Q: The target is a MerR HTH family regulatory protein from Desulfofustis glycolicus: MKRYELIVDERRLLTIEELGRLVDVHPDLLQRFVVYGLIDPEIDKPCLLFADRAIVRIRKIQRLRGDLGLNLAGCGVVLDLLDRIDDLEREIHYLRSVF

The starting binder is a nanobody, numbered sequentially along its chain: QVQLVESGGGLVQAGGSLRLSCAASGRTFRIRSTGWFRQAQGKEREFVATINLSDGSTYYTNSVKGRFTISRDDATNTVYLQMNSLKPEDTAIYYCAASTSERGGGVSFGRYANYWGQGTQVTVSS

A model of the two together, with the target as the first chain:
Amino acid sequence: MKRYELIVDERRLLTIEELGRLVDVHPDLLQRFVVYGLIDPEIDKPCLLFADRAIVRIRKIQRLRGDLGLNLAGCGVVLDLLDRIDDLEREIHYLRSVF
Amino acid sequence: QVQLVESGGGLVQAGGSLRLSCAASGRTFRIRSTGWFRQAQGKEREFVATINLSDGSTYYTNSVKGRFTISRDDATNTVYLQMNSLKPEDTAIYYCAASTSERGGGVSFGRYANYWGQGTQVTVSS
Repeated sequence: MKRYELIVDERRLLTIEELGRLVDVHPDLLQRFVVYGLIDPEIDKPCLLFADRAIVRIRKIQRLRGDLGLNLAGCGVVLDLLDRIDDLEREIHYLRSVF
Repeated sequence: QVQLVESGGGLVQAGGSLRLSCAASGRTFRIRSTGWFRQAQGKEREFVATINLSDGSTYYTNSVKGRFTISRDDATNTVYLQMNSLKPEDTAIYYCAASTSERGGGVSFGRYANYWGQGTQVTVSS
């Protein structure tokens, strides 16, 4: 049986099919998440492999779609804004630790 | 603002070893991943290795697996590339790059790398 574990810590990478089973999302939809830039693979050849942190991100995407009715482009905008908020919070913590 | 300074490049005989260093300064708390790219004359820049600074996971391009090791020293904000069993094909300018994004591990690192060093030449003679 093929294991999609690579390099030093191979136990943490998931195929798109394994990921789909874990988050209950069809692989075709996950492929669209990749195309829309909502999730990123760790390895792309010979096939797409993902770190387990993608599970949390996919669940967030699905909540945005279900709770707010966002299309994939809308999910992208919201996720970008949340990332920006995280960056700003880190800057604030840094500034407080220096001054 | 983050600044990256590479060092350790040079001329080495095939089969030899070099260790490249990438020292980060400035707002280093923003850095999530650090990695190395290389560009041989006349070729496109290619990914070599990356390390995620949160969990320590590493990824390598196939041509360097088993020969190169990326590592870090958090006390000095420095990432290293230990290059063993060097081949003439490894001759290139090696660039250190850093990403401040939670995204972009592994092969996706280059899409999110937003700080780059000036590069250091590595030449492997036959």

A: Every structure and binding effect described here is computed rather than measured.

Q: Does the binder substitution F109L affect binding to the target?

A: It seems to: predicted binding improves greatly. Neither side chain at this CDR3 position makes steady contact, but the pose shifts. Framework F47 now packs on target I43, and binder R103 gains a salt bridge to target D80, so the benefit is probably indirect. This candidate becomes the reference, the best design so far and the base for further substitutions.

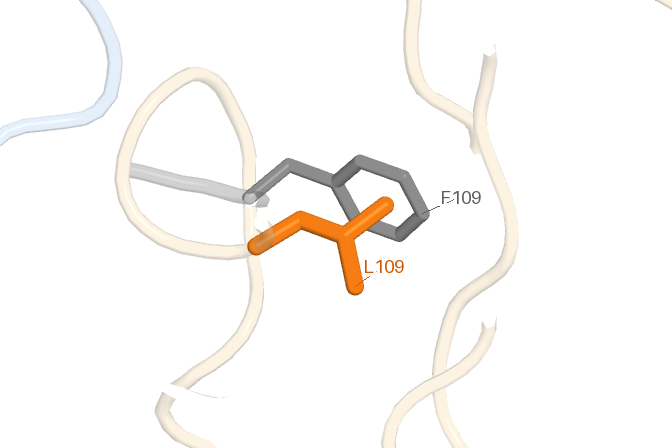
F109L, with no target residue close enough to draw; close-ups show old side chains in gray, new ones in orange and target residues in blue. Only one of the repeated predictions is pictured each time, with dashes for its possible hydrogen bonds; the description keeps to bonds found in a majority of the models.

Q: Is E102R an improvement or a regression?

A: A predicted regression, so it is dropped. In CDR3, E102 forms a salt bridge with target R90. Arginine instead pairs with target D86 and packs on D83, but lies near the target's positive K60. New salt bridges elsewhere apparently fail to make up for that trade.

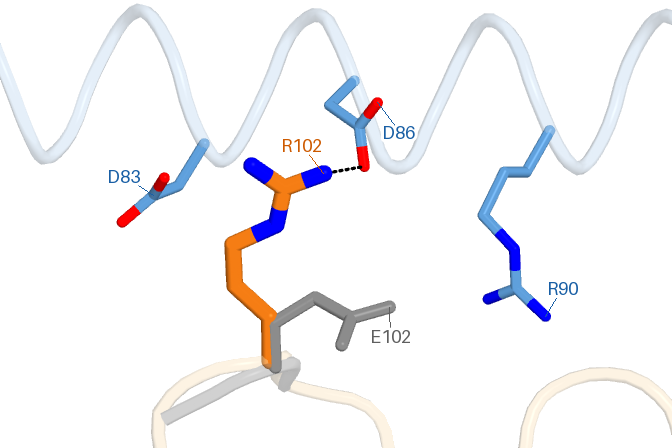
E102R with target D83, D86 and R90.

Q: Does D55N + Y59G + G106L + V107T bind less or more avidly than the reference?

A: Far less avidly, by prediction, and no reliable pose emerges. In the reference, CDR2's Y59 packs on target L13 and E42. CDR3's G106 and V107 make backbone hydrogen bonds to target E42, and V107 packs along E42 to D44. Disturbing this patch may be the cost, though no substitution is isolated.

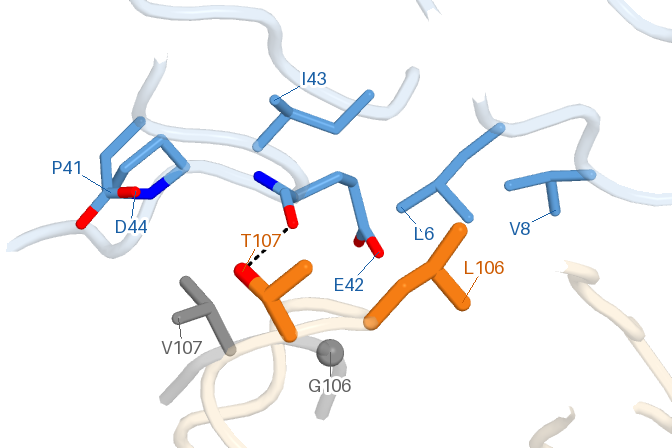
V107T and G106L with target P41, E42, I43 and D44.

Q: Does R32K + E102S + G105A + S108G disrupt association?

A: Yes, predicted association is severely disrupted, leaving the pose uncertain. Serine cannot keep E102's salt bridge to target R90, and glycine lacks the hydroxyl with which binder S108 could bond to the target's P41 backbone. Either loss might matter, as might the other substitutions.

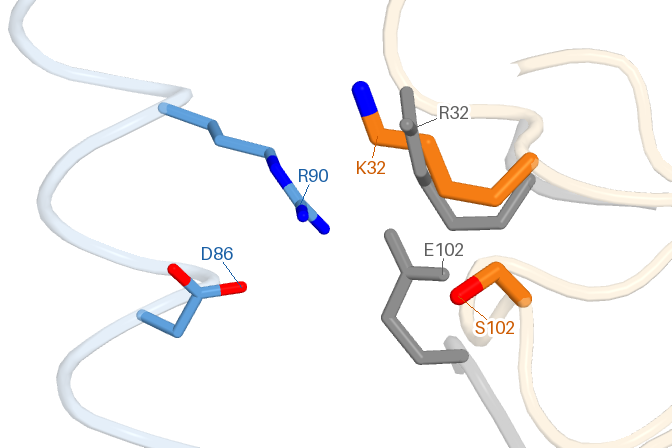
R32K and E102S, laid onto the earlier pose, with target D86 and R90.

Q: True or false: G56A + Y59V + V107S + S108R would favor binding.

A: False; it is expected to disfavor binding strongly, and the binder has no dependable placement. Smaller side chains at 59 and 107 could weaken packing around target E42, while arginine may crowd the spot beside target P41.

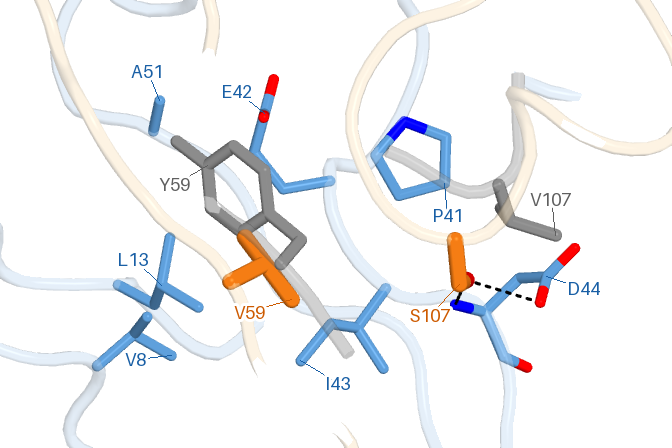
V107S and Y59V with target L13, E42, I43 and D44.

Q: What verdict would you give R32Y?

A: Unfavorable; predicted binding goes down. In CDR1, R32 packs on target R90 despite their like charges. Tyrosine removes the repulsion but loses that packing and only grazes target R53. Binder E102 also ends up near the target's negative D83, which may add to the cost.

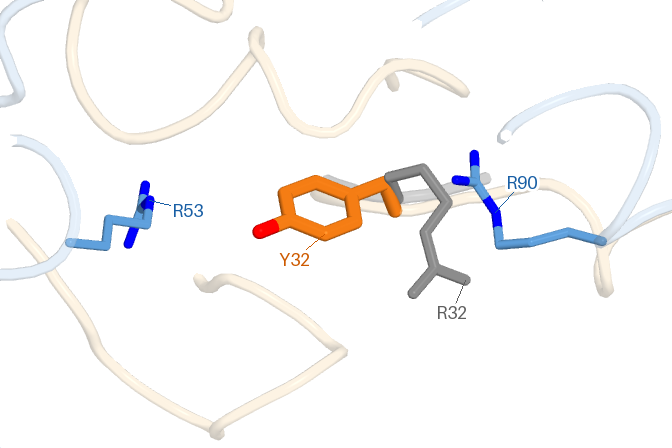
R32Y with target R53 and R90.

Q: Does R30L affect binding?

A: It doesn't appear to in the prediction. Arginine and leucine at this CDR1 position both just brush target E91, so little is gained or lost. The reference still carries only F109L.

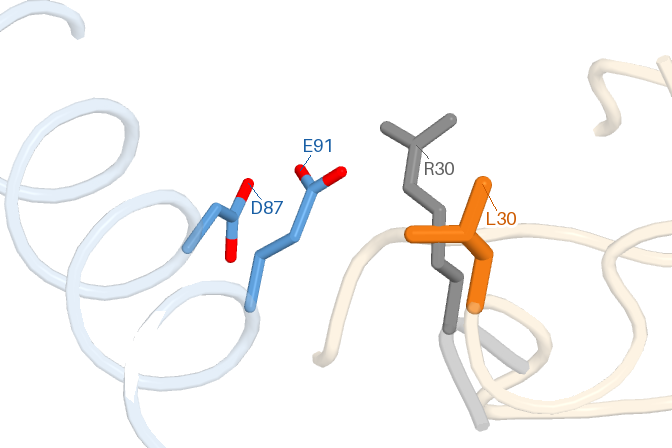
R30L with target D87 and E91.

Q: Is S54L + D55M + G56V + S108Y an improvement or a regression?

A: A large predicted regression, without a trustworthy pose. The CDR2 positions 54 to 56 make no steady contact in the reference, whereas binder S108 bonds to the target's P41 backbone. Tyrosine may be too bulky there, although the hydrophobic substitutions could also distort CDR2.

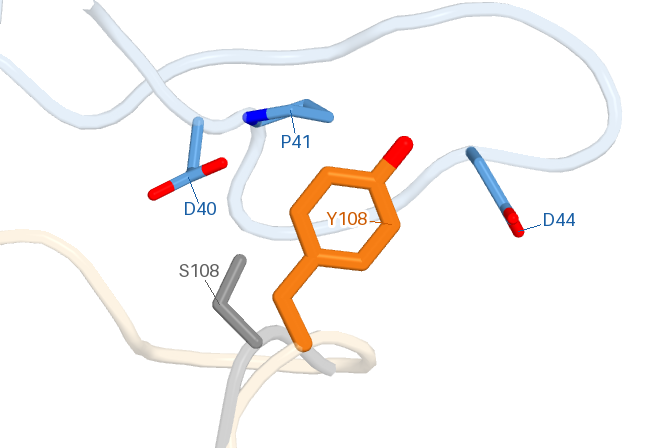
S108Y with target D40, P41 and D44.

Q: Does R103S bind less or more avidly?

A: Far less avidly, as modelled. From CDR3, R103 forms salt bridges with target D40 and D80 and a hydrogen bond to the G37 backbone. Short, neutral serine only skims target D40 and R57. Arginine's reach and charge seem well worth its closeness to the target's positive R57.

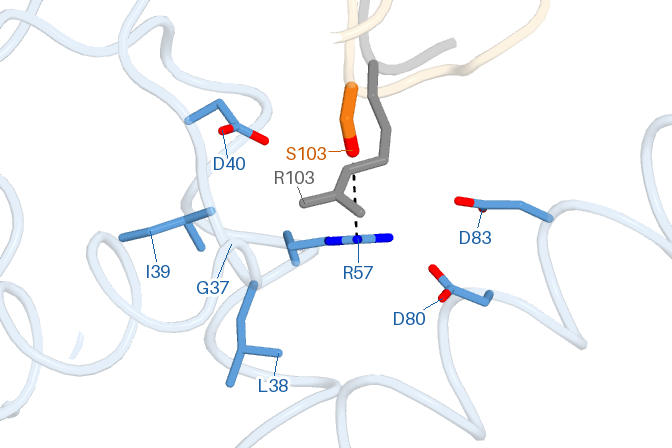
R103S with target G37, D40, R57 and D80.

Q: Does F29A + R30L + G105A + Y112R disrupt association?

A: No, predicted association is promoted, and this becomes the reference. In CDR1, A29 keeps contact with target Y94, while L30 now packs on E91 and Y94, perhaps using room the phenylalanine vacates. In CDR3, A105 packs on target E42, though binder G106 loses its bond to that residue. R112 turns tyrosine's hydrogen bond with target D40 into a salt bridge and bonds to the G37 backbone. R30L alone is neutral, so the gain seems to need at least one of the others.

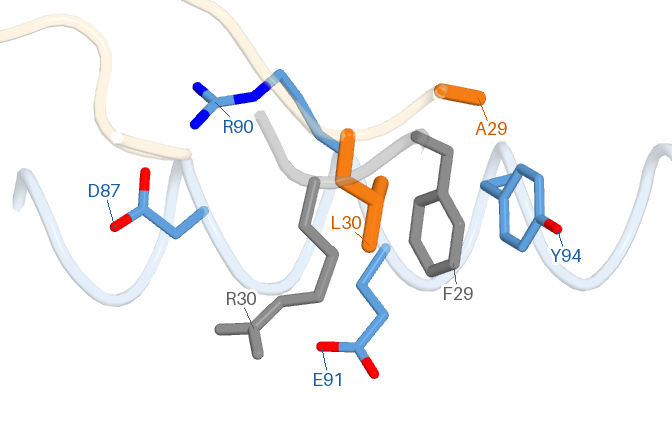
R30L and F29A with target R90, E91 and Y94.

Q: True or false: L30Q + G56W + S101Y + A105K would favor binding.

A: False; computed binding falls sharply and no pose is convincing. Polar glutamine may suit target Y94 less than leucine does. Tyrosine at 101 and lysine at 105 could crowd the CDR3 contacts near target D87 and E42, but the blame cannot be apportioned.

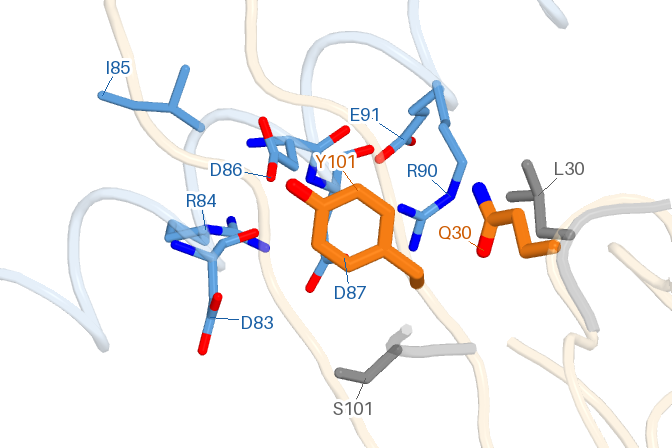
S101Y and L30Q, laid onto the earlier pose, with target D87, R90 and E91.

Q: What is the verdict on T34M?

A: Neutral; predicted binding is flat, and threonine stays. Neither side chain at this CDR1 position steadily touches the target.

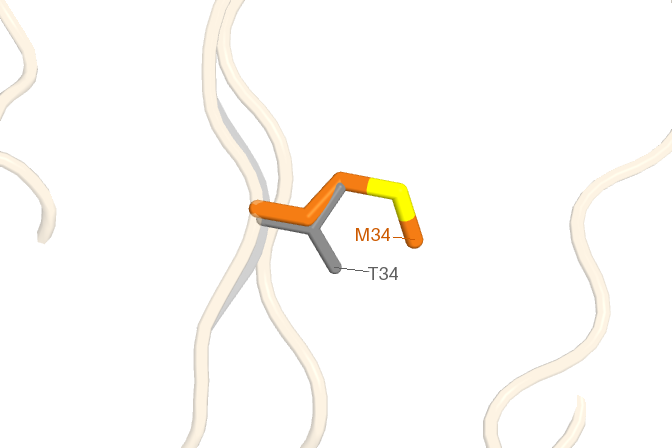
T34M, with no target residue close enough to draw.

Q: Does S54D affect binding?

A: Not appreciably, according to the prediction. This CDR2 position stays out of steady contact. Binder R32 gains a salt bridge to target D86 without evident benefit, and the reference stands.

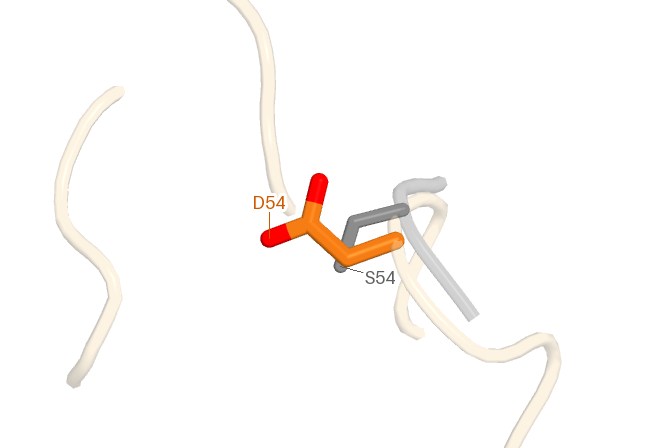
S54D, with no target residue close enough to draw.

Q: On the current reference, is R32Y an improvement or a regression?

A: A predicted regression here too. Tyrosine again gives up packing on target R90 for a glancing contact with R53. The same result on both backgrounds suggests that the ring fits this spot poorly.

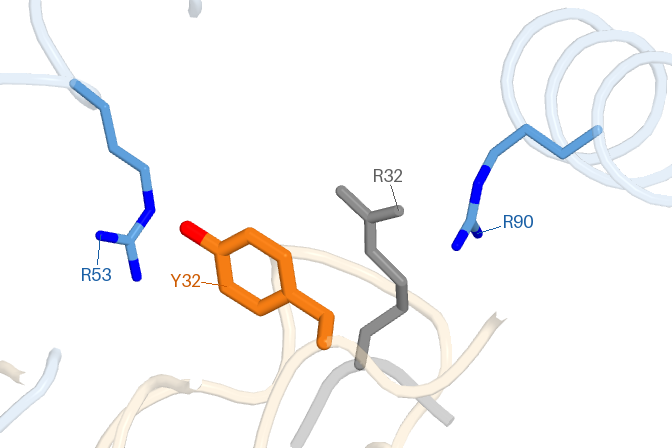
R32Y with target R53 and R90.

Q: Does A29F + L30S + A105G + R112Y bind less or more avidly?

A: Less avidly, in the prediction. F29 still packs on target Y94, but S30 loses leucine's contacts and G105 hardly reaches target E42. Y112 offers target D40 a hydrogen bond in place of a salt bridge. This largely undoes the last accepted set, supporting its value as a group.

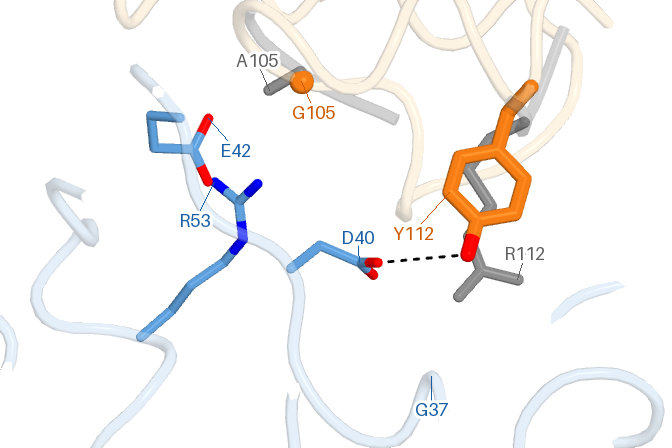
R112Y and A105G with target G37, D40, E42 and R53.

Q: Does A29V + R32I + Y59I + S108T disrupt association?

A: Yes, predicted association is greatly disrupted. V29 and I32 make only faint contact with the target helix bearing R90 and Y94, and binder R27 loses its salt bridge to target E91. I59 packs on target I43 instead of L13 and E42. T108 preserves serine's contacts, so CDR1 and position 59 are likelier causes.

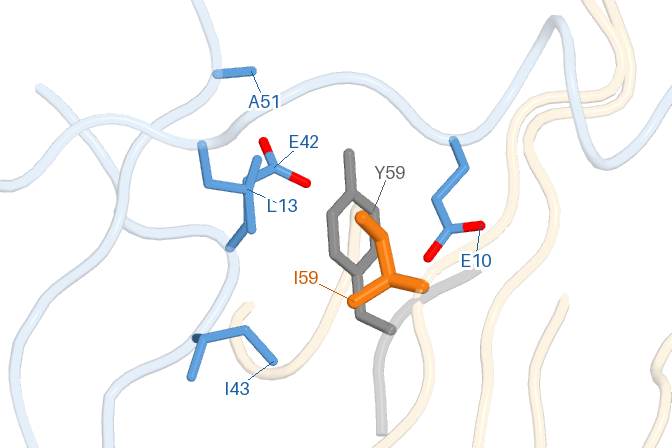
Y59I with target L13, E42 and I43.

Q: True or false: R32L + S54D + S101T + E102R would favor binding.

A: True, as predicted, and it becomes the reference. L32 packs on target R90 without a like charge, T101 packs on target D87, and R102 pairs with target D86, though it lies near R90. D54 makes no steady contact, while binder L30 gains packing and a backbone hydrogen bond with target R90. E102R alone weakens predicted binding on an earlier reference, so context seems to matter. Removing the positive charge at 32 may make one at 102 easier to accommodate.

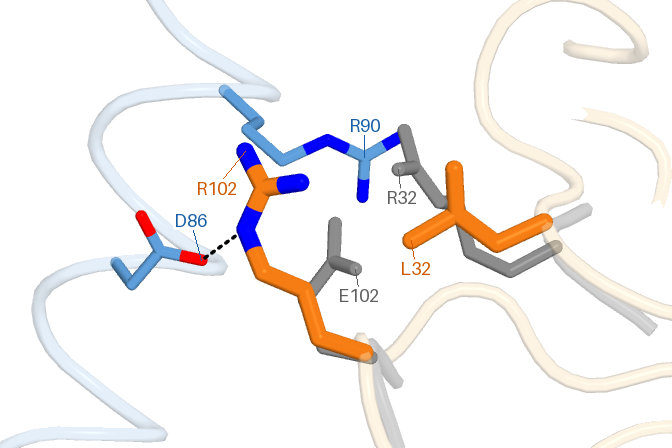
E102R and R32L with target D86 and R90.

Q: What verdict would you give A29V?

A: Unfavorable; predicted binding goes down, so alanine stays. A29 packs on target Y94, whereas valine only brushes it and E91. Binder R27 loses its packing on target Y94, and L30 loses its bond to target R90 and packing on E91. Since the larger phenylalanine can pack here, valine's branching near the backbone may matter more than its size.

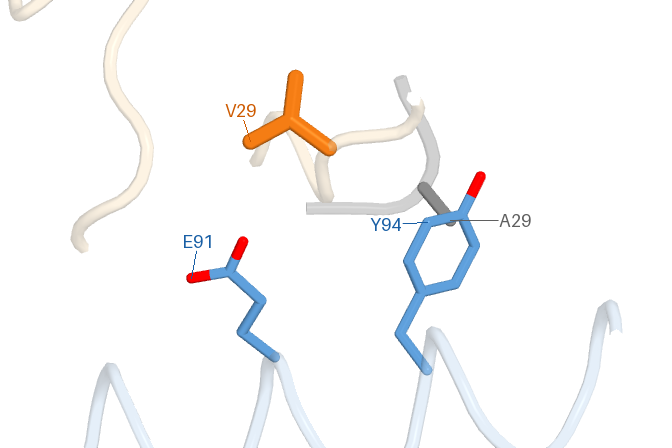
A29V, with the old binder laid onto the new pose, beside target E91 and Y94.

Q: Which design is best overall?

A: The one carrying F29A + R30L + R32L + S54D + S101T + E102R + G105A + F109L + Y112R. It has a confidently modelled interface and far better predicted binding than the start.

Its sequence is: QVQLVESGGGLVQAGGSLRLSCAASGRTALILSTGWFRQAQGKEREFVATINLDDGSTYYTNSVKGRFTISRDDATNTVYLQMNSLKPEDTAIYYCAASTTRRGAGVSLGRRANYWGQGTQVTVSS

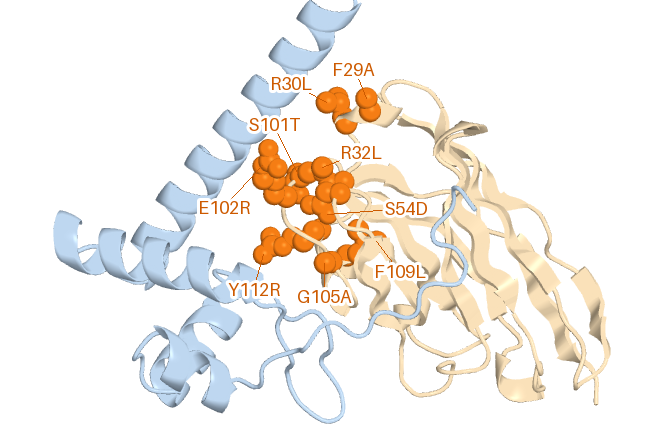
The final complex, with the target pale blue, the binder pale orange and side chains that differ from the start as orange spheres.

Q: What does this target want from a binder?

A: The predictions favor positive charge around the target's acidic loop residue D40, supplied by binder arginines 103, 111 and 112. R103, which also bonds to the target's G37 and L38 backbone, has the clearest individual support. Along target P41 to D44, they favor compact side chains at binder 105, 107 and 108, with Y59 and F47 packing alongside. Leucine at 109 seems to help through the pose.

On the target helix from D86 to Y94, they favor alanine at binder 29 and leucines at 30 and 32 for packing, with R27 pairing with target E91. T101 and R102 meet target D87 and D86, but their support, like that for the CDR1 leucines, comes only from combinations.

The predictions argue against serine at 103, tyrosine at 32, valine at 29 and adding R102 on its own. They also disfavor every tested combination that alters Y59, V107 or S108, though none isolates those positions.